Mutations in an antibody Fv designed against a DUF4258 domain-containing protein

The target is a DUF4258 domain-containing protein from Candidatus Daviesbacteria.

Target sequence (residues cited without a prefix): MKIVFTDHLLTRLKQRKISRNIVKEIFNQSLENYWDNLRNRHIVIGEVLYQGKYRKVMVAYDIIEKRIEAVTIHPITETEIKHRLQSGRWNYEKSKRKES

Starting Fv (heavy chain H: and light chain L:, each numbered sequentially): VH: QVQLVQSGAELKKPGASVKLSCKASGYNFNSYSISWVKQATGQGLEWIGEIVPAYDKAYYNEKFKGRATLTADKSTSTAYMELRSLRSEDSAVYFCARFGGRIRGPIWGTGTTVTVSS VL: DIQMTQSPSSLSASVGDRVTITCKASDHVYDDLAWYQQKPGQAPRLLISGASILATGVPSRFSGSGTGKDYTLTISSLQPEDFATYYCQQLHRPPYTFGGGTKVEIK

Predicted complex (target, then binder):
Amino acid sequence: MKIVFTDHLLTRLKQRKISRNIVKEIFNQSLENYWDNLRNRHIVIGEVLYQGKYRKVMVAYDIIEKRIEAVTIHPITETEIKHRLQSGRWNYEKSKRKES
Amino acid sequence: QVQLVQSGAELKKPGASVKLSCKASGYNFNSYSISWVKQATGQGLEWIGEIVPAYDKAYYNEKFKGRATLTADKSTSTAYMELRSLRSEDSAVYFCARFGGRIRGPIWGTGTTVTVSS
Amino acid sequence: DIQMTQSPSSLSASVGDRVTITCKASDHVYDDLAWYQQKPGQAPRLLISGASILATGVPSRFSGSGTGKDYTLTISSLQPEDFATYYCQQLHRPPYTFGGGTKVEIK
């Protein structure tokens, strides 16, 4: 599936001085995949160099027809991931990138 | 339709305890946490804590640790908050809420008024 | 804990005015932010989720914007039924703290 960037994400990448290639790398890795019940969006996690440190970084995205629209990006800790799963905010999901 | 229906108003004396209920319907109770929120008369909203029914695990705002106990009964899809050693400052409306969910954003309960007076 | 500083605490405006309410988070909340309207004797009503997503049934005169730590609720043309108190809430990590509220009075 083709990956497109929303204007929102492009603005945040500029503000945070983060390369678009980091987003593509996260999708290519697809280490962890979730559904976010609070924001009704898909979540993909990779481990990438983010602002000088290797860390887990999530990208939130929508699927529109056969297109992935990346919406937001931010770092996330193992503790935060566990809490989102335990609270029911996130559920496990198959990778959408690999299914295409 | 997702609903959170709360128990009726409570009138209590200082030093007593109260146990409030929040009955959920229209979704899988075990899949989402239930939060509790305090609003004293004419005041803002304060997050008390949440109960995760699937793991029977509660998380508390530090300000409320020691006096509030959050539990859930999966068989009746009901969350509970118990407040012990009631004081006049505990007079408030208490809401339950599900802050996660498929239909975007929070679903709020109906609220329960607790009045603590001599 | 993430503290939410909401301003102004109150305002008076005329029907038709553009009203702007702000919330500043003490740490990044990454758009995990909701806006609510509350009228006396009622539970809060969801207006905006995810910082900018209009909830079902909410008039389009309401909009949300912002990034990182700084978020804004805008009412483009104030209506008589918009007399209420407005709250923000961060939903990024517990405790899920609220702003102090903004009481909007119609002149």

All structures here are computed, and every effect comes from comparing predicted interfaces rather than from measurement.

Trial 1. Mutating G to E at position H:101, H to Y at L:28 and D to W at L:31 lowers predicted affinity relative to the reference, the best design so far and initially the starting Fv. L:D31 forms a salt bridge with R12 and a hydrogen bond with H8, while the other two residues only graze the target. Tryptophan cannot replace that charge pairing, a plausible cost, but the variant has no reliable pose and the three effects cannot be separated.

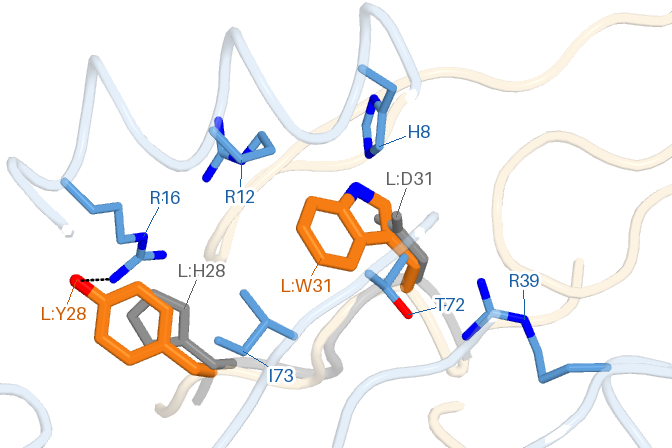
L:D31W and L:H28Y near H8, R12 and R16, with old side chains in gray, new ones in orange and target residues in blue. These views use one predicted model apiece and draw its polar contacts as dashes; the text follows the consensus of the predictions, so the two can differ.

Trial 2. Introducing Y to H at position H:59 decreases predicted affinity. This CDR-H2 tyrosine lies against H83 and hydrogen bonds to Q86, both on one target helix. The shorter histidine may fit that site less well, although its placement is too uncertain to tell.

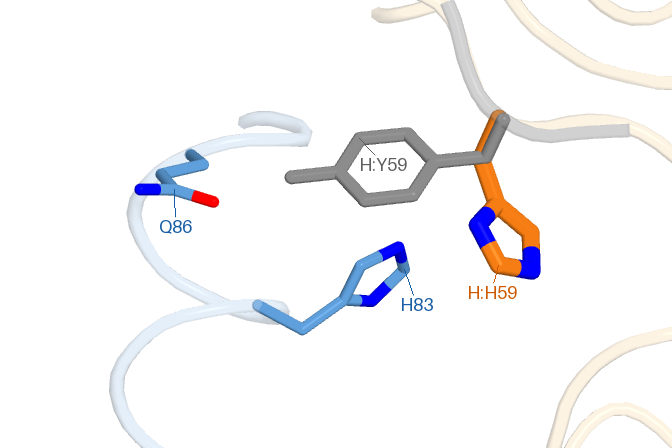
H:Y59H laid onto the reference pose, with H83 and Q86.

Trial 3. If S to K is made at position H:31, binding is predicted to be better. Both side chains sit at the edge of the interface in CDR-H1, scarcely reaching S87 and G88, so the contacts do not explain the gain. The variant becomes the reference.

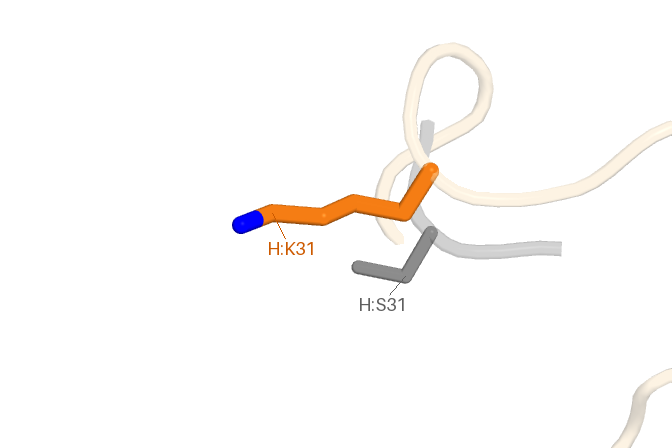
H:S31K, with no target residue close enough to be drawn.

Trial 4. Binding under Y to I at position L:30 is predicted to be severely impaired. In CDR-L1, this tyrosine rests against R16 and H74 and makes a backbone hydrogen bond to R39. A flat aromatic ring suits the faces of arginine and histidine, and the shorter, branched isoleucine probably cannot reproduce that packing. The variant cannot be placed with confidence.

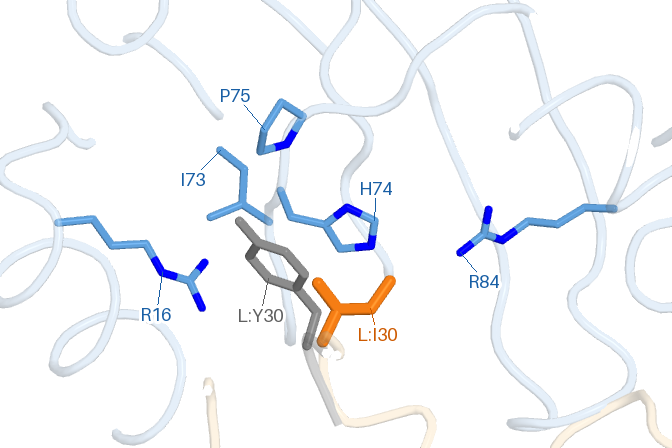
L:Y30I laid onto the reference pose, with R16, H74 and P75.

Trial 5. Mutating Y to F at position H:32, D to N at L:32 and L to F at L:91 lowers predicted affinity. In the reference, H:Y32 packs against G88, L:D32 forms salt bridges with R39, R84 and R89, and L:L91 contacts L38 and makes a backbone hydrogen bond to R89. Removing a negative charge from an arginine cluster is a likely penalty, though the mutations are tested together and yield no dependable pose.

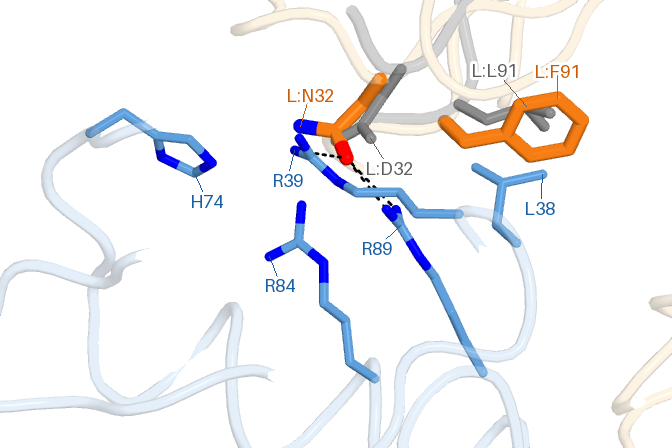
L:D32N and L:L91F with L38, R39, R84 and R89.

Trial 6. Introducing Y to D at position H:55 and I to N at L:53 greatly decreases predicted affinity. H:Y55 covers Q86, whereas L:I53 only brushes R39. Aspartate offers little of the ring's packing surface, which may account for the loss, but the new complex is unresolved and neither mutation is isolated.

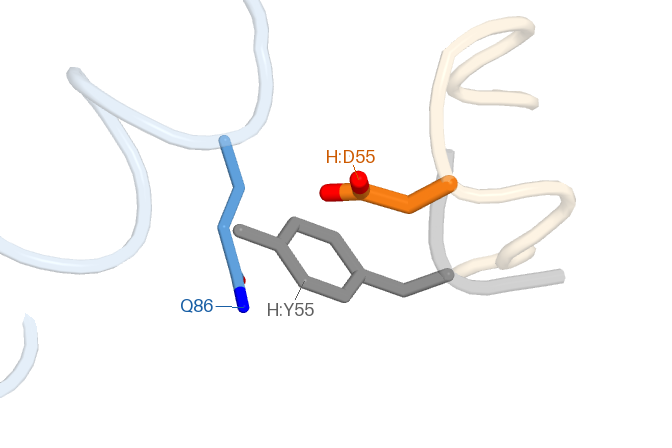
H:Y55D beside Q86.

Trial 7. If Y to R at position H:59, Y to M at L:30 and D to P at L:31 are made, binding is predicted to be much poorer. Together they replace the ring against H83, the ring against R16 and H74, and the carboxylate paired with R12. Proline also constrains the CDR-L1 backbone. Any of these could contribute, and no trustworthy pose distinguishes them.

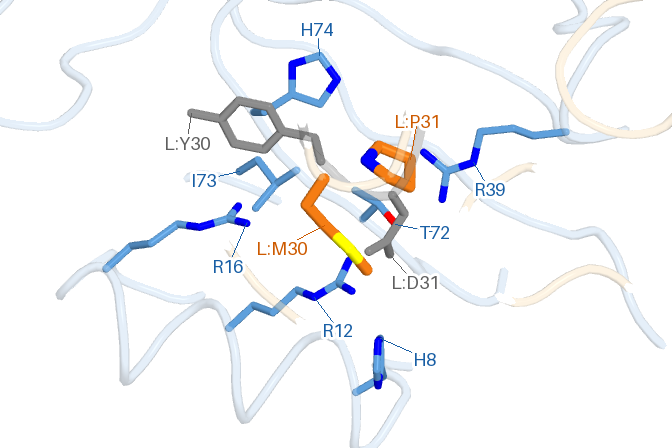
L:Y30M and L:D31P laid onto the reference pose, with R12, R16, R39 and H74.

Trial 8. Binding under S to Y at position H:33, V to Y at H:52 and Y to L at H:55 is predicted to be strongly impaired. H:S33 sits against S87, the two backbones hydrogen bonded, while H:V52 and H:Y55 pack against Q86. Two new rings may crowd this close approach to the helix, and leucine changes the surface offered to Q86. Without a reliable pose, both ideas remain conjecture.

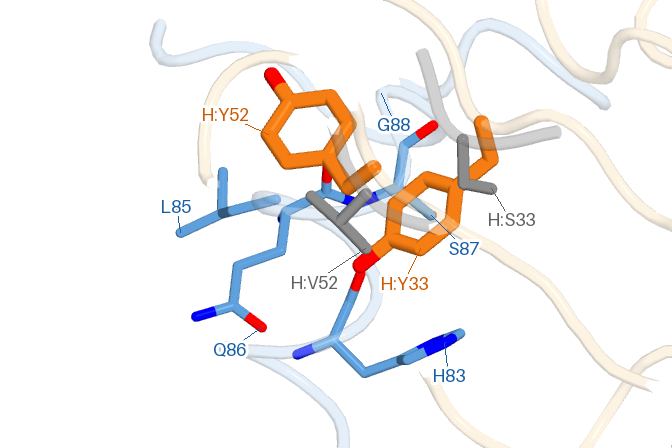
H:S33Y and H:V52Y laid onto the reference pose, with H83, Q86 and S87.

Trial 9. Mutating G to H at position H:101 sharply lowers predicted affinity. This CDR-H3 glycine makes only glancing contact with N37 and L38, yet replacing it leaves no well-defined complex. Glycine may be needed for the shape of the loop, or because little room is available beside the target.

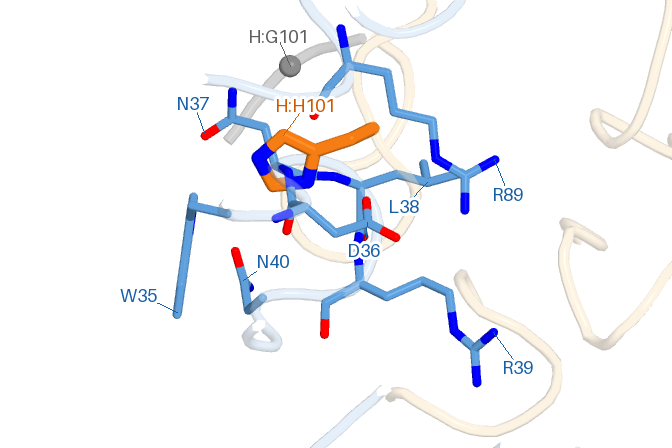
H:G101H laid onto the reference pose, with N37, L38 and N40.

Trial 10. Introducing Y to F at both position H:55 and position L:30 decreases predicted affinity. H:F55 still lies against Q86, and L:F30 retains the packing with R16 and H74 and the backbone hydrogen bond to R39. These unchanged contacts do not explain the decline. It suggests that at least one hydroxyl is useful on these polar surfaces, without showing which.

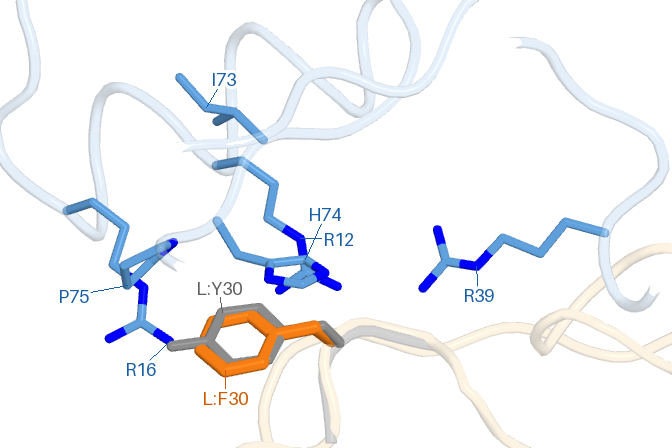
L:Y30F with R12, R16, R39 and H74.

Trial 11. If Y to R is made at position L:96, binding is predicted to be far poorer. This CDR-L3 tyrosine both packs against H83 and hydrogen bonds to it. Arginine gives up the ring and brings positive charge toward a helix that already carries R84. Either could be unfavorable, though the variant's geometry is uncertain.

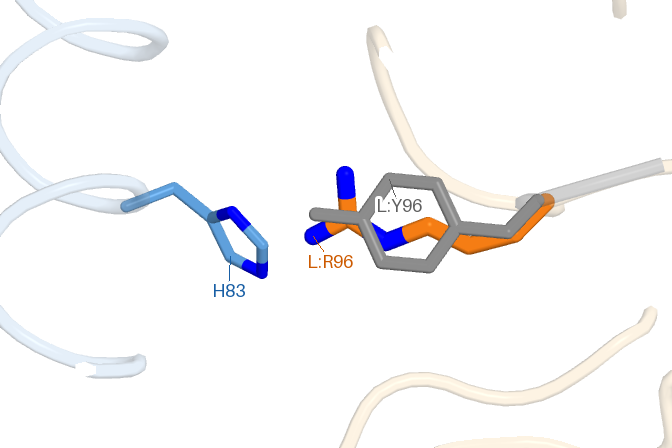
L:Y96R laid onto the reference pose, with H83.

Trial 12. Binding under V to Q at position H:52, R to Y at L:93 and P to H at L:94 is predicted to be greatly impaired. H:V52 and L:P94 provide compact nonpolar contacts with Q86 and H83 respectively, and L:R93 lies just within reach of E80. Larger, more polar residues at the first two sites may fit the helix poorly, but no credible pose emerges to apportion the loss.

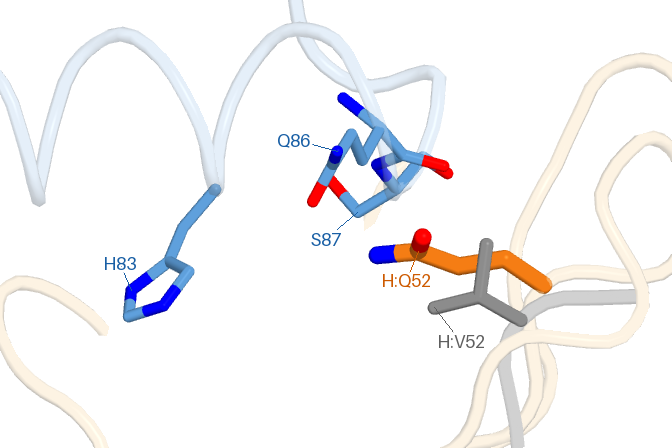
H:V52Q with H83, Q86 and S87.

Trial 13. Mutating Y to N at position H:59 leaves predicted affinity about unchanged. The binder adopts a different pose, in which asparagine contacts S87 in place of the tyrosine's interactions with H83 and Q86. Tyrosine therefore seems dispensable if the complex can rearrange, although histidine does not achieve the same result. The reference keeps H:Y59.

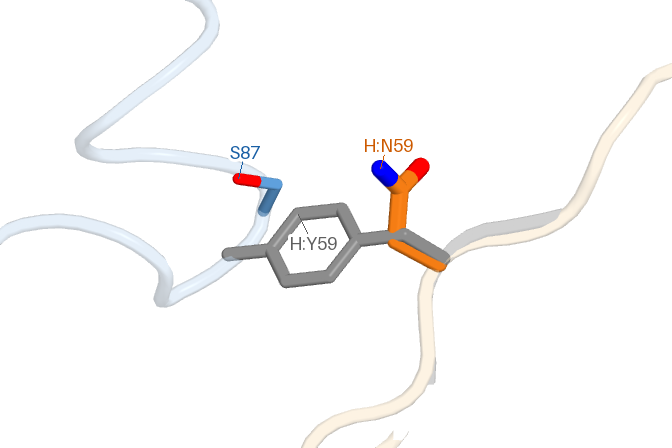
H:Y59N near S87, with the previous binder laid onto the new pose.

Trial 14. Introducing V to I at position H:52 and A to K at H:54 increases predicted affinity. Isoleucine, one carbon larger than valine, packs against S87 as well as Q86, while neither residue at H:54 has a stable target contact. Elsewhere, L:Y30 gains packing with T72, L:H92 gains packing with H74, and L:D31 makes a backbone hydrogen bond to R39. The H:Y59 hydrogen bond to Q86 and the L:D32 salt bridge with R84 are lost. A closer nonpolar fit at H:52 is a reasonable interpretation, but the lysine may also contribute. Both mutations enter the reference.

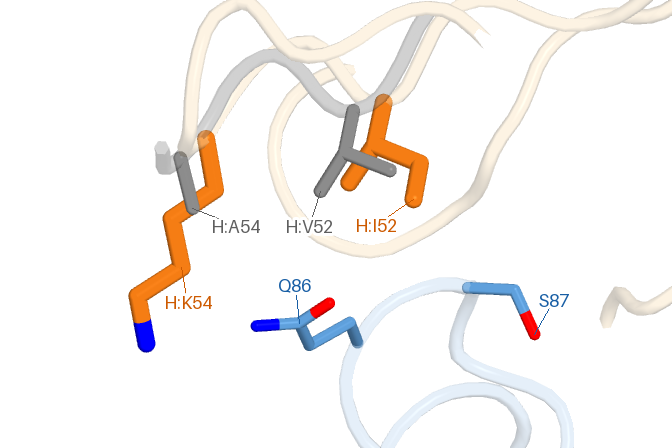
H:V52I and H:A54K with Q86 and S87.

Trial 15. If Y to F at position H:32, I to N at L:53 and H to Y at L:92 are made, binding is predicted to be much better. H:F32 keeps the contact with G88. L:N53 hydrogen bonds to the backbone of R39 and N40, where isoleucine has neither a steady contact nor a polar group to offer. L:Y92 preserves the packing with H74 and the backbone hydrogen bond to R84, but loses histidine's additional bond to that arginine. In CDR-H3, H:F99 now meets L38, and H:R102 packs against W35 and makes a backbone hydrogen bond to N37. The packing of L:Y30 with T72 and of L:P94 with H83 disappears, as does the L:D31 bond to R39. Fuller engagement of the N37 to N40 segment may underlie the gain, though no mutation can be credited alone. All three are carried forward, including two that belong to the unsuccessful combinations of trials 5 and 6.

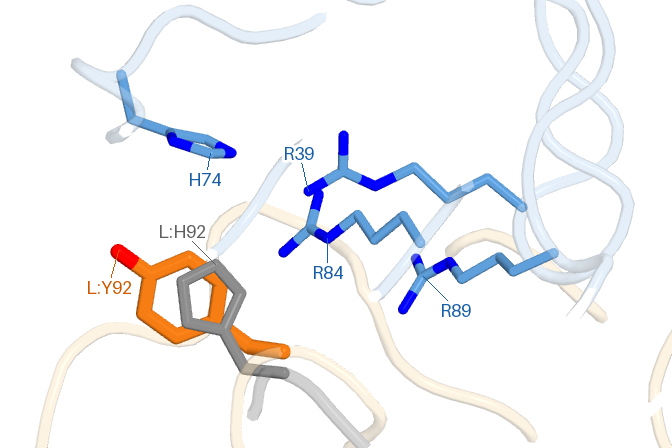
L:H92Y with R39, H74, R84 and R89.

Trial 16. Binding under I to D at position H:52, G to T at H:100 and R to N at L:93 is predicted to be severely impaired. Aspartate places a charge where isoleucine packs against Q86 and S87, threonine adds bulk where glycine skims N37 and L38, and asparagine cannot keep the salt bridge that L:R93 now forms with E80. Each is a possible cost in a complex that cannot be modelled reliably.

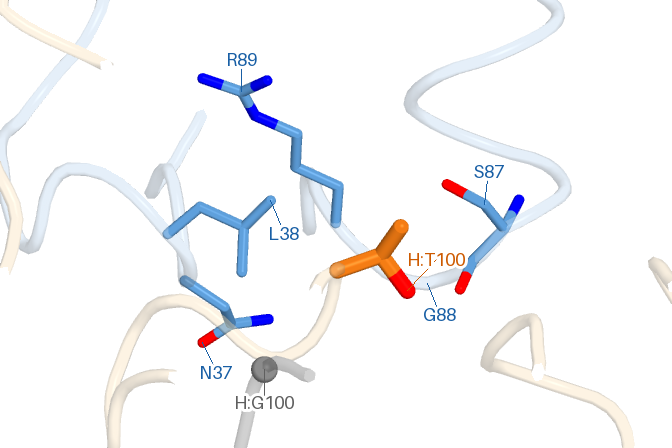
H:G100T laid onto the reference pose, with N37, L38 and R89.

Trial 17. Mutating Y to V at position H:55, G to S at H:100 and D to K at L:31 greatly lowers predicted affinity. Valine removes the ring from Q86, and serine may restrict CDR-H3. L:D31 by now only grazes V71 and T72, but reversing its charge near several target arginines could be repulsive. The pose is uncertain, and the individual effects are unknown.

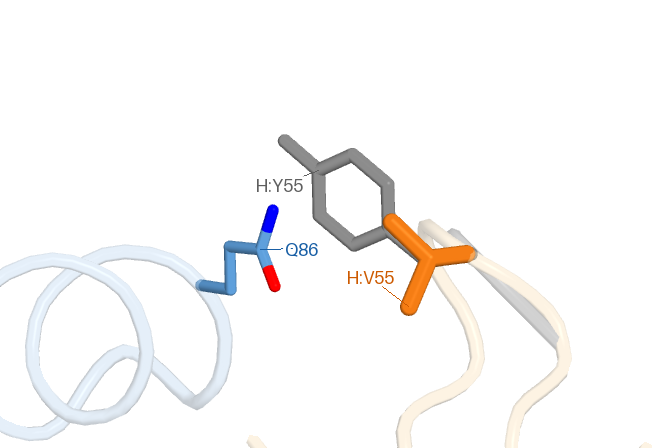
H:Y55V laid onto the reference pose, with Q86.

Trial 18. Introducing S to Y at position H:33, Y to N at L:30 and Y to V at L:92 markedly decreases predicted affinity. In the reference, L:Y30 packs against R12, R16 and H74 and hydrogen bonds to R16, while L:Y92 also contacts H74. The variant removes both rings and adds bulk at the close contact with S87. Lost packing and crowding are both plausible, but there is no secure pose to confirm either.

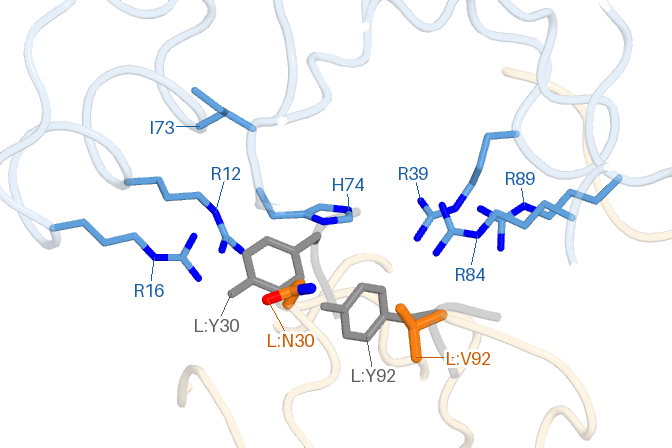
L:Y30N and L:Y92V with R12, R16, H74 and R84.

The best design is that of trial 15, carrying H:K31, H:F32, H:I52, H:K54, L:N53 and L:Y92. It has a confidently modelled interface and is predicted to bind much better than the starting Fv.

Final sequence: VH: QVQLVQSGAELKKPGASVKLSCKASGYNFNKFSISWVKQATGQGLEWIGEIIPKYDKAYYNEKFKGRATLTADKSTSTAYMELRSLRSEDSAVYFCARFGGRIRGPIWGTGTTVTVSS VL: DIQMTQSPSSLSASVGDRVTITCKASDHVYDDLAWYQQKPGQAPRLLISGASNLATGVPSRFSGSGTGKDYTLTISSLQPEDFATYYCQQLYRPPYTFGGGTKVEIK

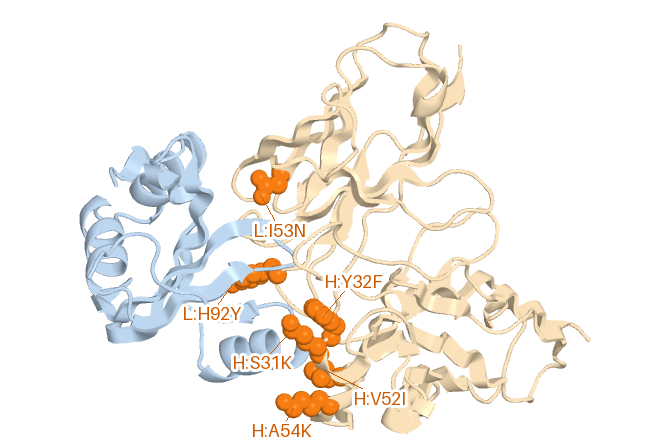
The final complex, with the target in pale blue, the binder in pale orange and side chains that differ from the start as orange spheres.

On the arginine-rich face of this target, the predictions favor aromatic and acidic side chains: tyrosine at L:30 against R12, R16 and H74, tyrosine at L:92 beside H74, and aspartate at L:32 paired with R39 and R89. Along the helix from E80 to S87, they favor a small residue at H:33, a branched nonpolar one at H:52, tyrosines at H:55 and L:96, and arginine at L:93 opposite E80. H:E50 and H:Y59 engage H83, although H:59 tolerates asparagine in another pose. Around N37 to N40, the best model uses hydrophobic packing from H:F99 and L:L91 on L38, with hydrogen bonds from H:R102 and L:N53.

The clearest changes to avoid, each tested alone, are isoleucine at L:30, histidine at H:101, arginine at L:96 and, less severely, histidine at H:59. Evidence from combined mutations also argues, more tentatively, against bulk at H:33 or H:100, polar residues at H:52, and removing the negative charges at L:31 and L:32. Overall, the predictions favor keeping the CDR-H3 glycines and the tyrosines at L:30, H:55 and L:96 while making modest additions to packing and hydrogen bonding around them.